Substitutions in a nanobody against a Staphylococcus AMP-binding enzyme

Target, an AMP-binding enzyme from Staphylococcus (possibly just one domain): MTVTLRERDDAGIGQLFVKSPMTFSGYLGEASVNEWIATGDYARIENDVLYLKGRVQDRLIIGGKNVYPAVIEQHLKQRPEIVDVVIVRLPHDKLGELAIALYTGPEQLDIQAVRHWLSSRVSRYEIPSKFIYVATLPYTESGKVSRKMAQTCYERGDYQ

Starting nanobody (VHH): QVQLVESGGGLVQPRGSLRLSCAASGFTSSILYMSWYRQAPGKEREMVSTIVINKDYTNYSDSVKGRFTISRDNAKNTVYLHMNSLKPEDTAVYYCNAATRGGGPWGQGTQVTVSS

Here is the predicted structure of the unmutated complex.
């Protein structure tokens, strides 16, 4: 399967496109032979290895920097005290947006310790500005956290 | 559905030991973490210990740290509470709780009585 990245940023992350064989095509009725199909993902390719960064619509811009919620969530889920976590956005006059972490687990985090731990793993712009402990998150039928629903719940005040 | 059955309660002398079991059945793959709570007569139910399934995380209330240990046997879908150095103030009904994404069940409880 052939892949390419379009509109790559300074970090080499771009929108992922694939050219698939005829037998794999036909989803959504798009042209299926020898045409590039947008996957809807951001990715980086390094040494012929594909690294997915998240959905195109989920990207945040914080202080002029690209921030990928899925990458932050993957780091945070390495912590044994976090069961589920989702990043939602909050508009900000100066920075454009802020990343807000909604998380579940058996107890509230030591936020200072988690921020310190993250500081060696992600850039300062990727560290969530706020961590909110919640009893539950909205899940899809597959059992994954729904970012869209979490964003809606956050905006209407469900997580105050 | 998930069902929980506690067992192992009983009467024990001070500084004695006891092991509680919480056997889970049904849709056990939905369980995210399991907890022990206790409730003494006239008091509110309080958290004792929690274990996150499939992660290396346990937590204890201050009143039991160093004396109680929570563990799991994934093959049997069973969580244990190993209680050592028991005191009369540990006397309570001990309840098991399983946390799932759709809410979680409680067991019926098992009585632990530490004689004075």
């Amino acid at each position: 399967m052939t892949v390419t990245l379009r509109e790559r940023d300074d970090a080499g992350i771009g929108q992922l496109f694939v050219k698939s064989p005829m037998t794999f095509s036909g989803y959504l009725g798009e042209a299926s032979v020898n045409e590039w199909i947008a996957t809807g993902d951001y990715a980086r390719i390094e040494n012929d290895v594909l690294y997915l960064k998240g959905r195109v619509q989920d990207r945040l811009i914080i202080g002029g920097k690209n921030v990928y919620p899925a990458v932050i969530e993957q780091h945070l889920k390495q912590r044994p005290e976090i069961v589920d976590v989702v990043i939602v956005r909050l508009p900000h006059d100066k920075l454009g947006e802020l990343a807000i972490a909604l998380y579940t687990g058996p107890e509230q985090l030591d936020i200072q310790a988690v921020r310190h731990w993250l500081s060696s793993r992600v850039s300062r712009y990727e560290i969530p500005s706020k961590f909110i402990y919640v009893a539950t998150l909205p899940y899809t039928e597959s059992g994954k956290v729904s970012r869209k629903m979490a964003q809606t719940c956050y905006e209407r005040g469900d997580y105050q | 559905q998930v069902q929980l059955v506690e067992s192992g309660g009983g009467l024990v002398q001070p500084r004695g030991s006891l092991r509680l079991s919480c056997a889970a059945s049904g849709f056990t793959s939905s369980i995210l973490y399991m907890s022990w709570y206790r409730q003494a007569p006239g008091k509110e139910r309080e958290m004792v210990s929690t274990i996150v399934i499939n992660k290396d995380y346990t937590n204890y209330s201050d009143s039991v740290k160093g004396r109680f240990t929570i563990s799991r046997d994934n093959a049997k879908n069973t969580v244990y509470l190993h209680m050592n150095s028991l005191k009369p103030e540990d006397t309570a009904v001990y309840y098991c709780n399983a946390a799932t994404r759709g809410g979680g069940p409680w067991g019926q409880g098992t009585q632990v009585t530490v004689s004075s």

The site centred on two stretches of the target, K77 to D84 and T104 to E107, mostly loop with some helix and strand, with Y139 and G143 in a loop nearby. Numbering runs sequentially along each chain and follows no antibody scheme. All structures and binding effects here were predicted from modelled interfaces, and none was measured.

Step 1, K55M + R101H, lowered computed binding. Nanobody K55, in CDR2, had hydrogen bonded to the backbone of target K77, R79 and I82 and rested against P80. R101, in CDR3, had formed a salt bridge with target D84 and touched Y139. Methionine cannot donate those hydrogen bonds, and histidine is shorter than arginine and mostly neutral. The variant could not be placed reliably, and either substitution might have been responsible.

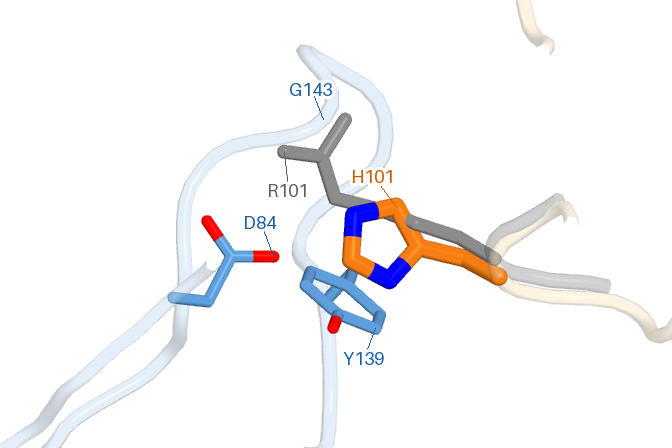
R101H overlaid on the earlier pose, with the old side chain gray, the new one orange and target D84, Y139 and G143 blue. Only one of the repeated predictions is pictured each time, with dashes for its possible hydrogen bonds; some don't hold up in repeat predictions, and the text doesn't count them.

With T28V in step 2, predicted affinity was essentially unchanged. Neither threonine nor valine made lasting contact with the target from this CDR1 position, and the starting design stayed.

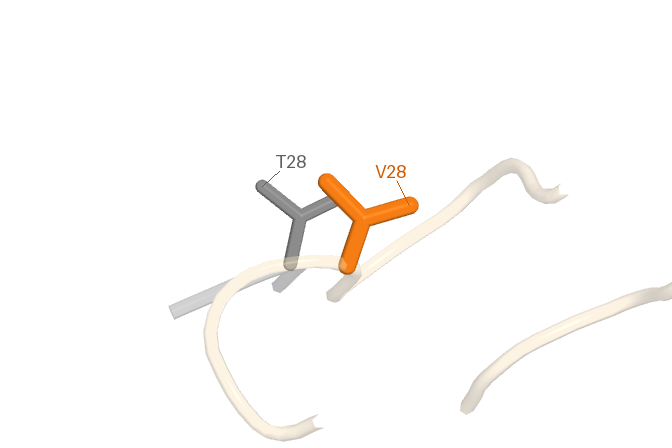
T28V, with no target residue near enough to draw.

Step 3 was Y33L, and computed binding went down. The CDR1 tyrosine had lain against target V83, G105 and P106, while the leucine variant had no dependable pose. Leucine is hydrophobic too, but probably lacked the broad, flat face needed to cover this patch.

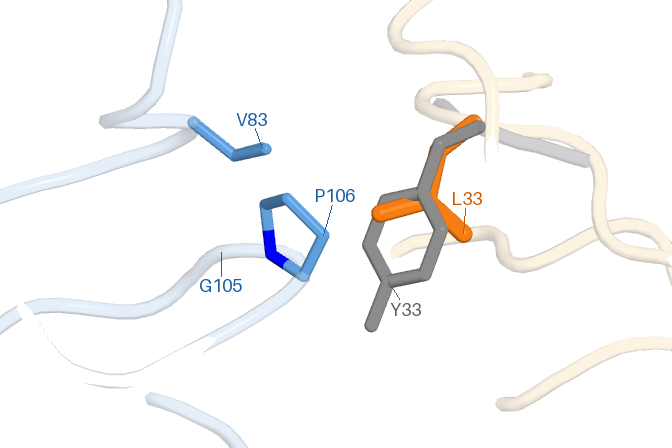
Y33L beside target V83, G105 and P106.

In step 4, K55I alone decreased predicted affinity. Isoleucine has nothing to replace the lysine amino group that bonded to three target backbone positions, which plausibly explains why the binding mode became uncertain.

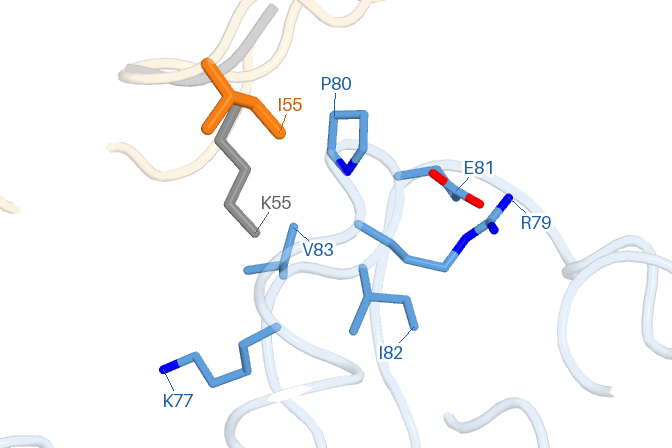
K55I overlaid on the earlier pose, with target K77, R79, P80, E81, I82 and V83.

V52P, step 5, reduced computed binding. The CDR2 valine had sat against target P106, and the proline version found no convincing position. Proline removes a backbone NH and restricts the chain, so it may have distorted the loop carrying K55 and Y57.

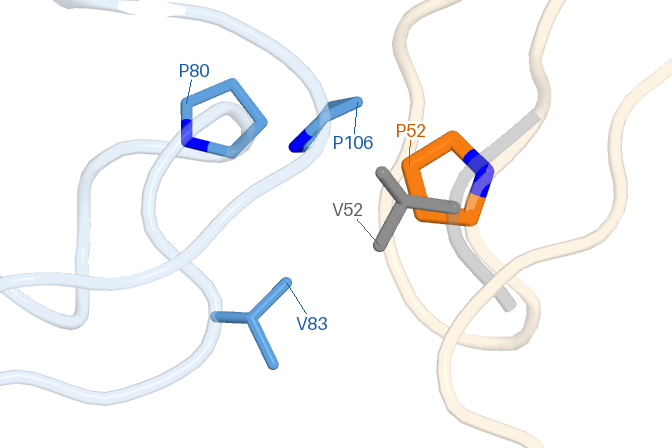
V52P overlaid on the earlier pose, near target P80, V83 and P106.

Step 6 paired N59V + A99Q, and predicted affinity increased. In CDR2, N59 had hydrogen bonded to target E107, whereas valine packed against both P106 and E107. Position 99, in CDR3, made no steady contact before or after. Elsewhere, nanobody R101 gained a hydrogen bond to the target G143 backbone, and Y33 lost contact with P106. The valine packing is an appealing explanation, but neither substitution was tested alone. Both were carried forward as the best design so far.

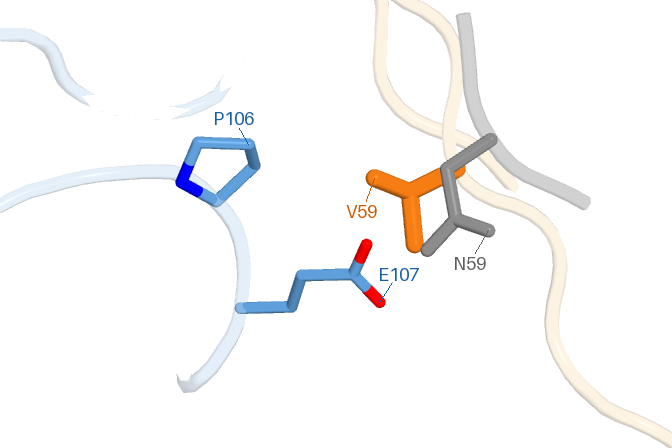
N59V next to target P106 and E107.

After K55Y in step 7, computed binding fell sharply, and no trustworthy pose emerged. Tyrosine can donate a hydrogen bond, but one hydroxyl on a rigid ring was presumably a poor substitute for a charged, flexible lysine reaching several carbonyls.

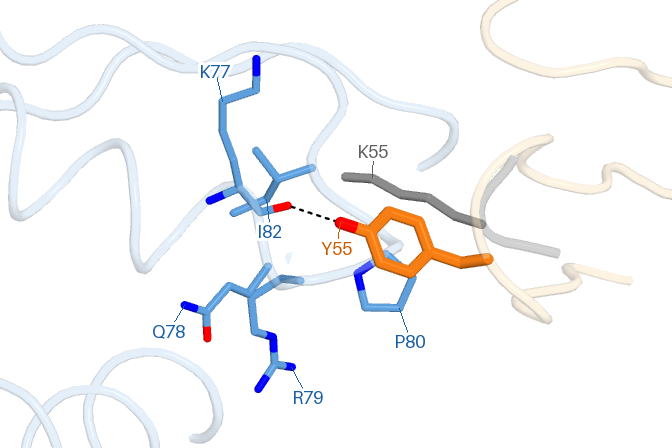
K55Y among target K77, Q78, R79, P80 and I82.

Step 8, V52F, left predicted affinity about level. Phenylalanine kept the contact with target P106 and added V83, while nanobody Y33 regained P106. However, nanobody L32 lost V83, and K55 traded its backbone bonds to target K77 and R79 for one to P80. Gains and losses seem to have cancelled, and valine was retained.

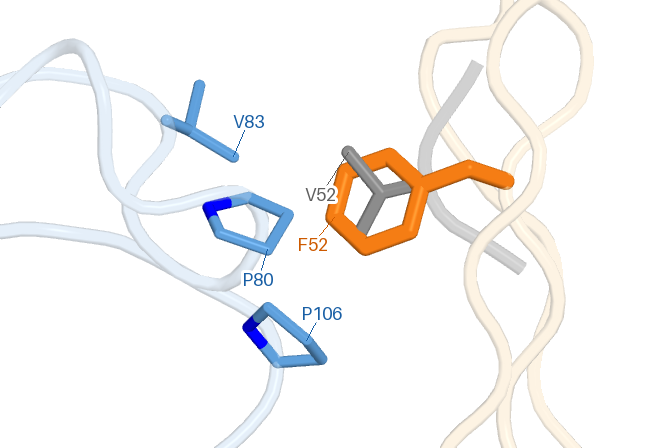
V52F with target P80, V83 and P106.

Y57R in step 9 brought a large decrease in predicted affinity. This CDR2 tyrosine had spanned both target stretches, touching P80, E81 and P106 and hydrogen bonding to E107. Arginine might look suited to two glutamates, yet the variant had no reliable pose, suggesting that the ring's fit mattered more than opposite charge.

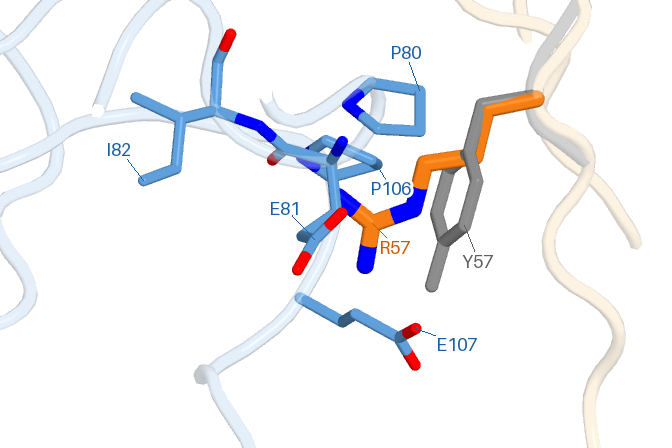
Y57R overlaid on the earlier pose, with target P80, E81, I82, P106 and E107.

Step 10 was Y33W, and computed binding went up. Tyrosine had by then been touching only target V83 and G105, and tryptophan also reached P106, although nanobody R101 lost its bond to G143. The larger ring system probably covered the flat patch more fully, consistent with the leucine result. W33 joined the best design so far.

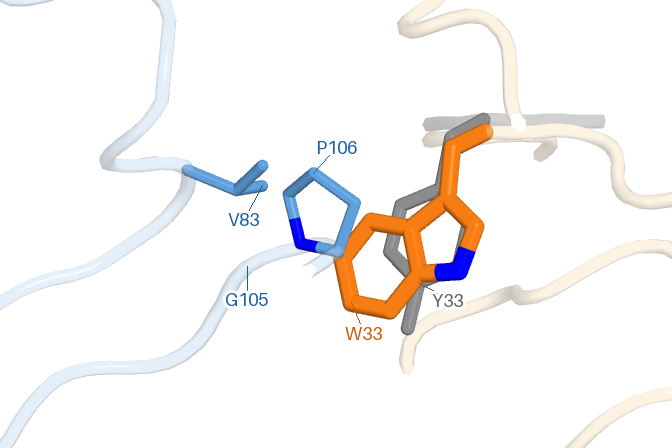
Y33W against target V83, G105 and P106.

With G104N in step 11, predicted affinity increased greatly. Neither residue at this nanobody CDR3 position made steady contact with the target, so direct contacts did not explain it. Around it, W33 gained target T104, V52 gained V83, and R101 recovered its bond to G143 while losing the D84 salt bridge. Replacing a flexible glycine may have changed how the loop settled. N104 was kept.

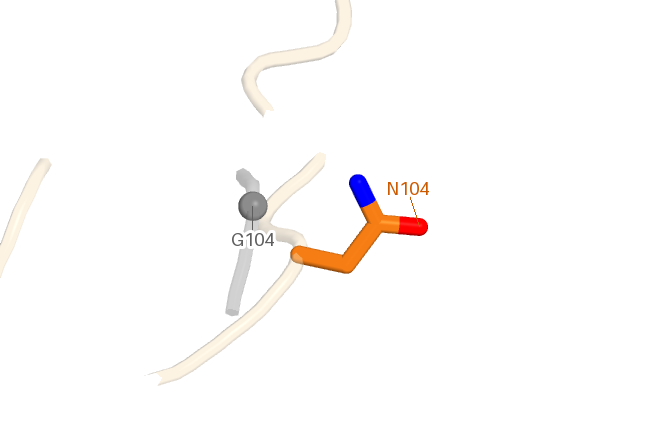
G104N, with no target residue within drawing range.

Step 12 repeated K55I on this newer background, and computed binding dropped steeply. Lysine had still held its three bonds to the target backbone, and without it the pose was again uncertain. The gains elsewhere had apparently not made it dispensable.

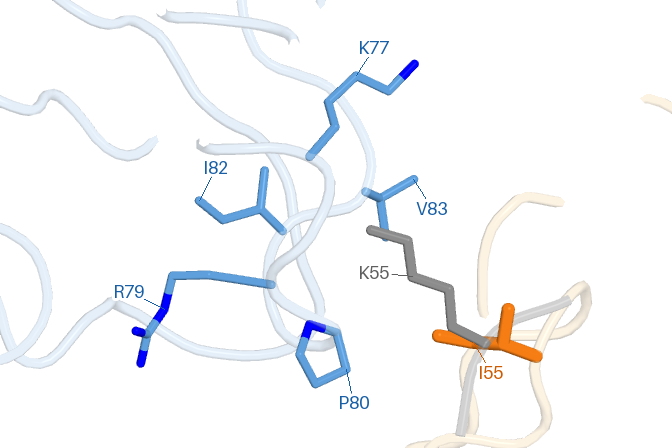
K55I near target K77, R79, P80, I82 and V83.

W33H, step 13, cut predicted affinity substantially. Tryptophan had covered target V83, T104, G105 and P106, while histidine only grazed V83 and G105. A small, polar ring seemed unable to fill the space.

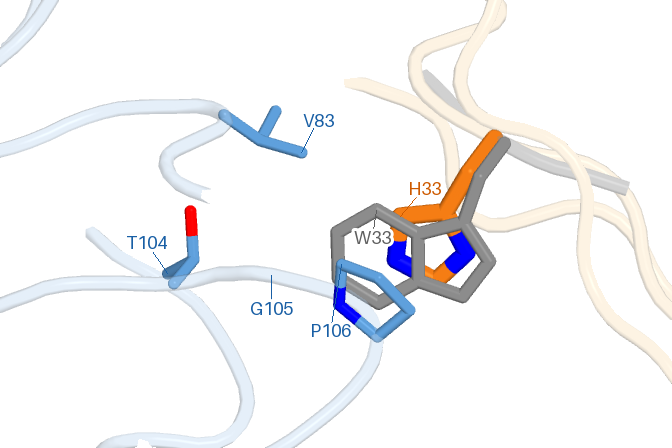
W33H facing target V83, T104, G105 and P106.

In step 14, V59Y sent computed binding far down. Valine had contacted both target P106 and E107, but tyrosine touched only E107. The longer side chain may have been unable to tuck in beside the proline.

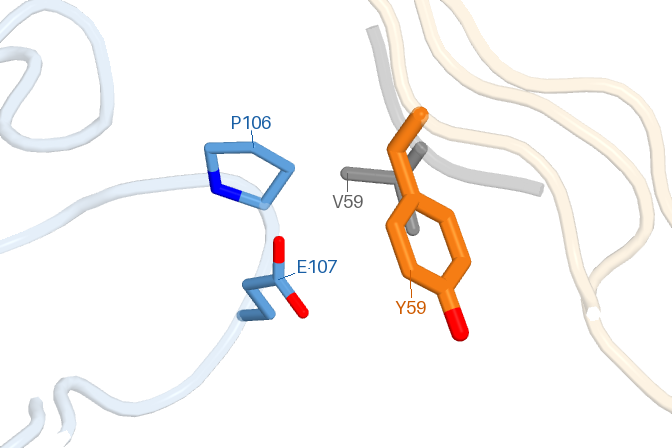
V59Y beside target P106 and E107.

Predicted affinity decreased heavily with Y57D in step 15. Tyrosine had packed against target P80, E81, P106 and E107 and hydrogen bonded to E107, whereas the aspartate variant could not be positioned with confidence. Losing the ring was the likely cause shared with Y57R, and a negative charge near two glutamates may have added repulsion.

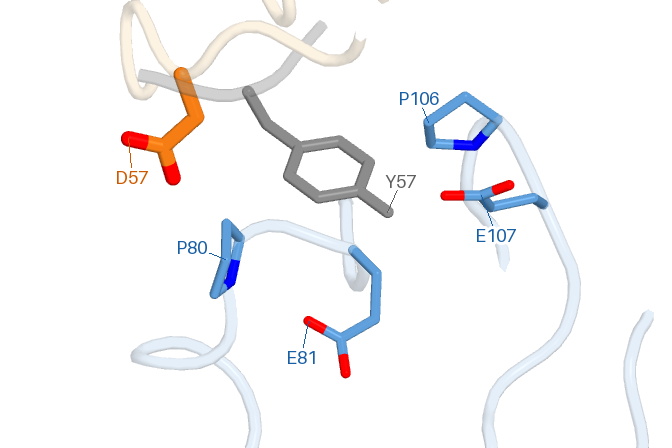
Y57D with target P80, E81, P106 and E107.

Step 16, Q99L, lowered computed binding by a wide margin. Both side chains merely brushed target A135, so the contacts offered no explanation. The polar glutamine might have supported the shape of CDR3, but that is a guess.

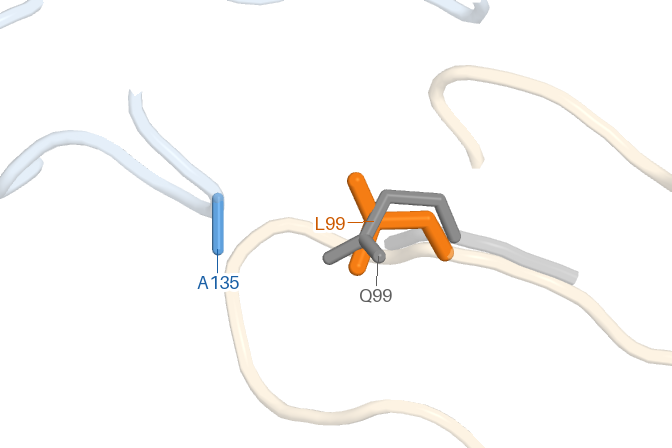
Q99L near target A135.

V59F in step 17 produced a large fall in predicted affinity. Phenylalanine still touched target P106 and E107, but nanobody W33 lost T104 and Y57 lost P106. Together with V59Y, this suggested that a bulky ring fitted poorly here, in this case by displacing other contacts.

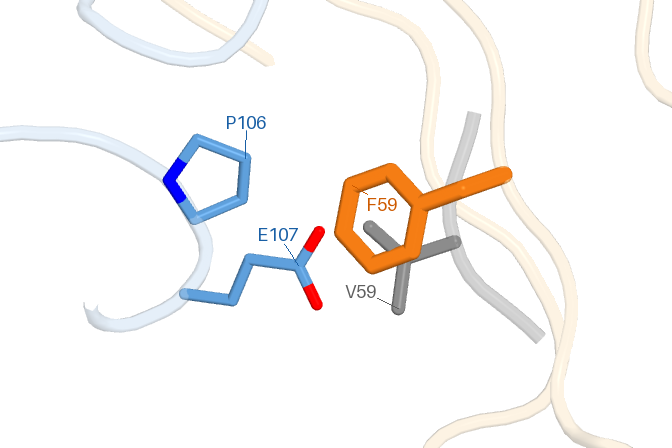
V59F against target P106 and E107.

The best design overall came from step 11 and carried Y33W + N59V + A99Q + G104N. Its computed binding was far above the start, and its interface was modelled with confidence.

Final nanobody: QVQLVESGGGLVQPRGSLRLSCAASGFTSSILWMSWYRQAPGKEREMVSTIVINKDYTVYSDSVKGRFTISRDNAKNTVYLHMNSLKPEDTAVYYCNAQTRGGNPWGQGTQVTVSS

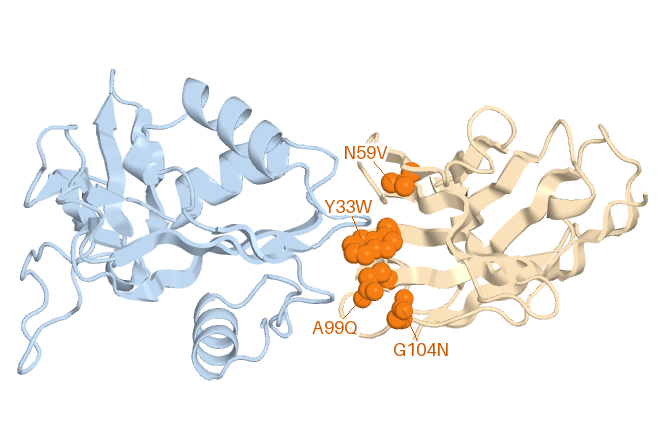
The whole final complex, with the target pale blue, the nanobody pale orange and the side chains that differ from the start as orange spheres.

For this target, the predictions favored covering the V83 and T104 to P106 surface with a large aromatic at nanobody position 33, ideally tryptophan, supported by L32, T50 and V52. They favored lysine at 55 to bond to the target backbone at K77, R79 and I82, tyrosine at 57 to span P80, E81, P106 and E107, and a compact valine at 59 beside P106. In CDR3, Q99 and N104 were preferred despite little or no direct contact, and R101 lay against target Y139 and G143, with its D84 salt bridge apparently expendable. The predictions argued against leucine or histidine at 33, proline at 52, isoleucine or tyrosine at 55, charged replacements at 57, aromatic rings at 59 and leucine at 99.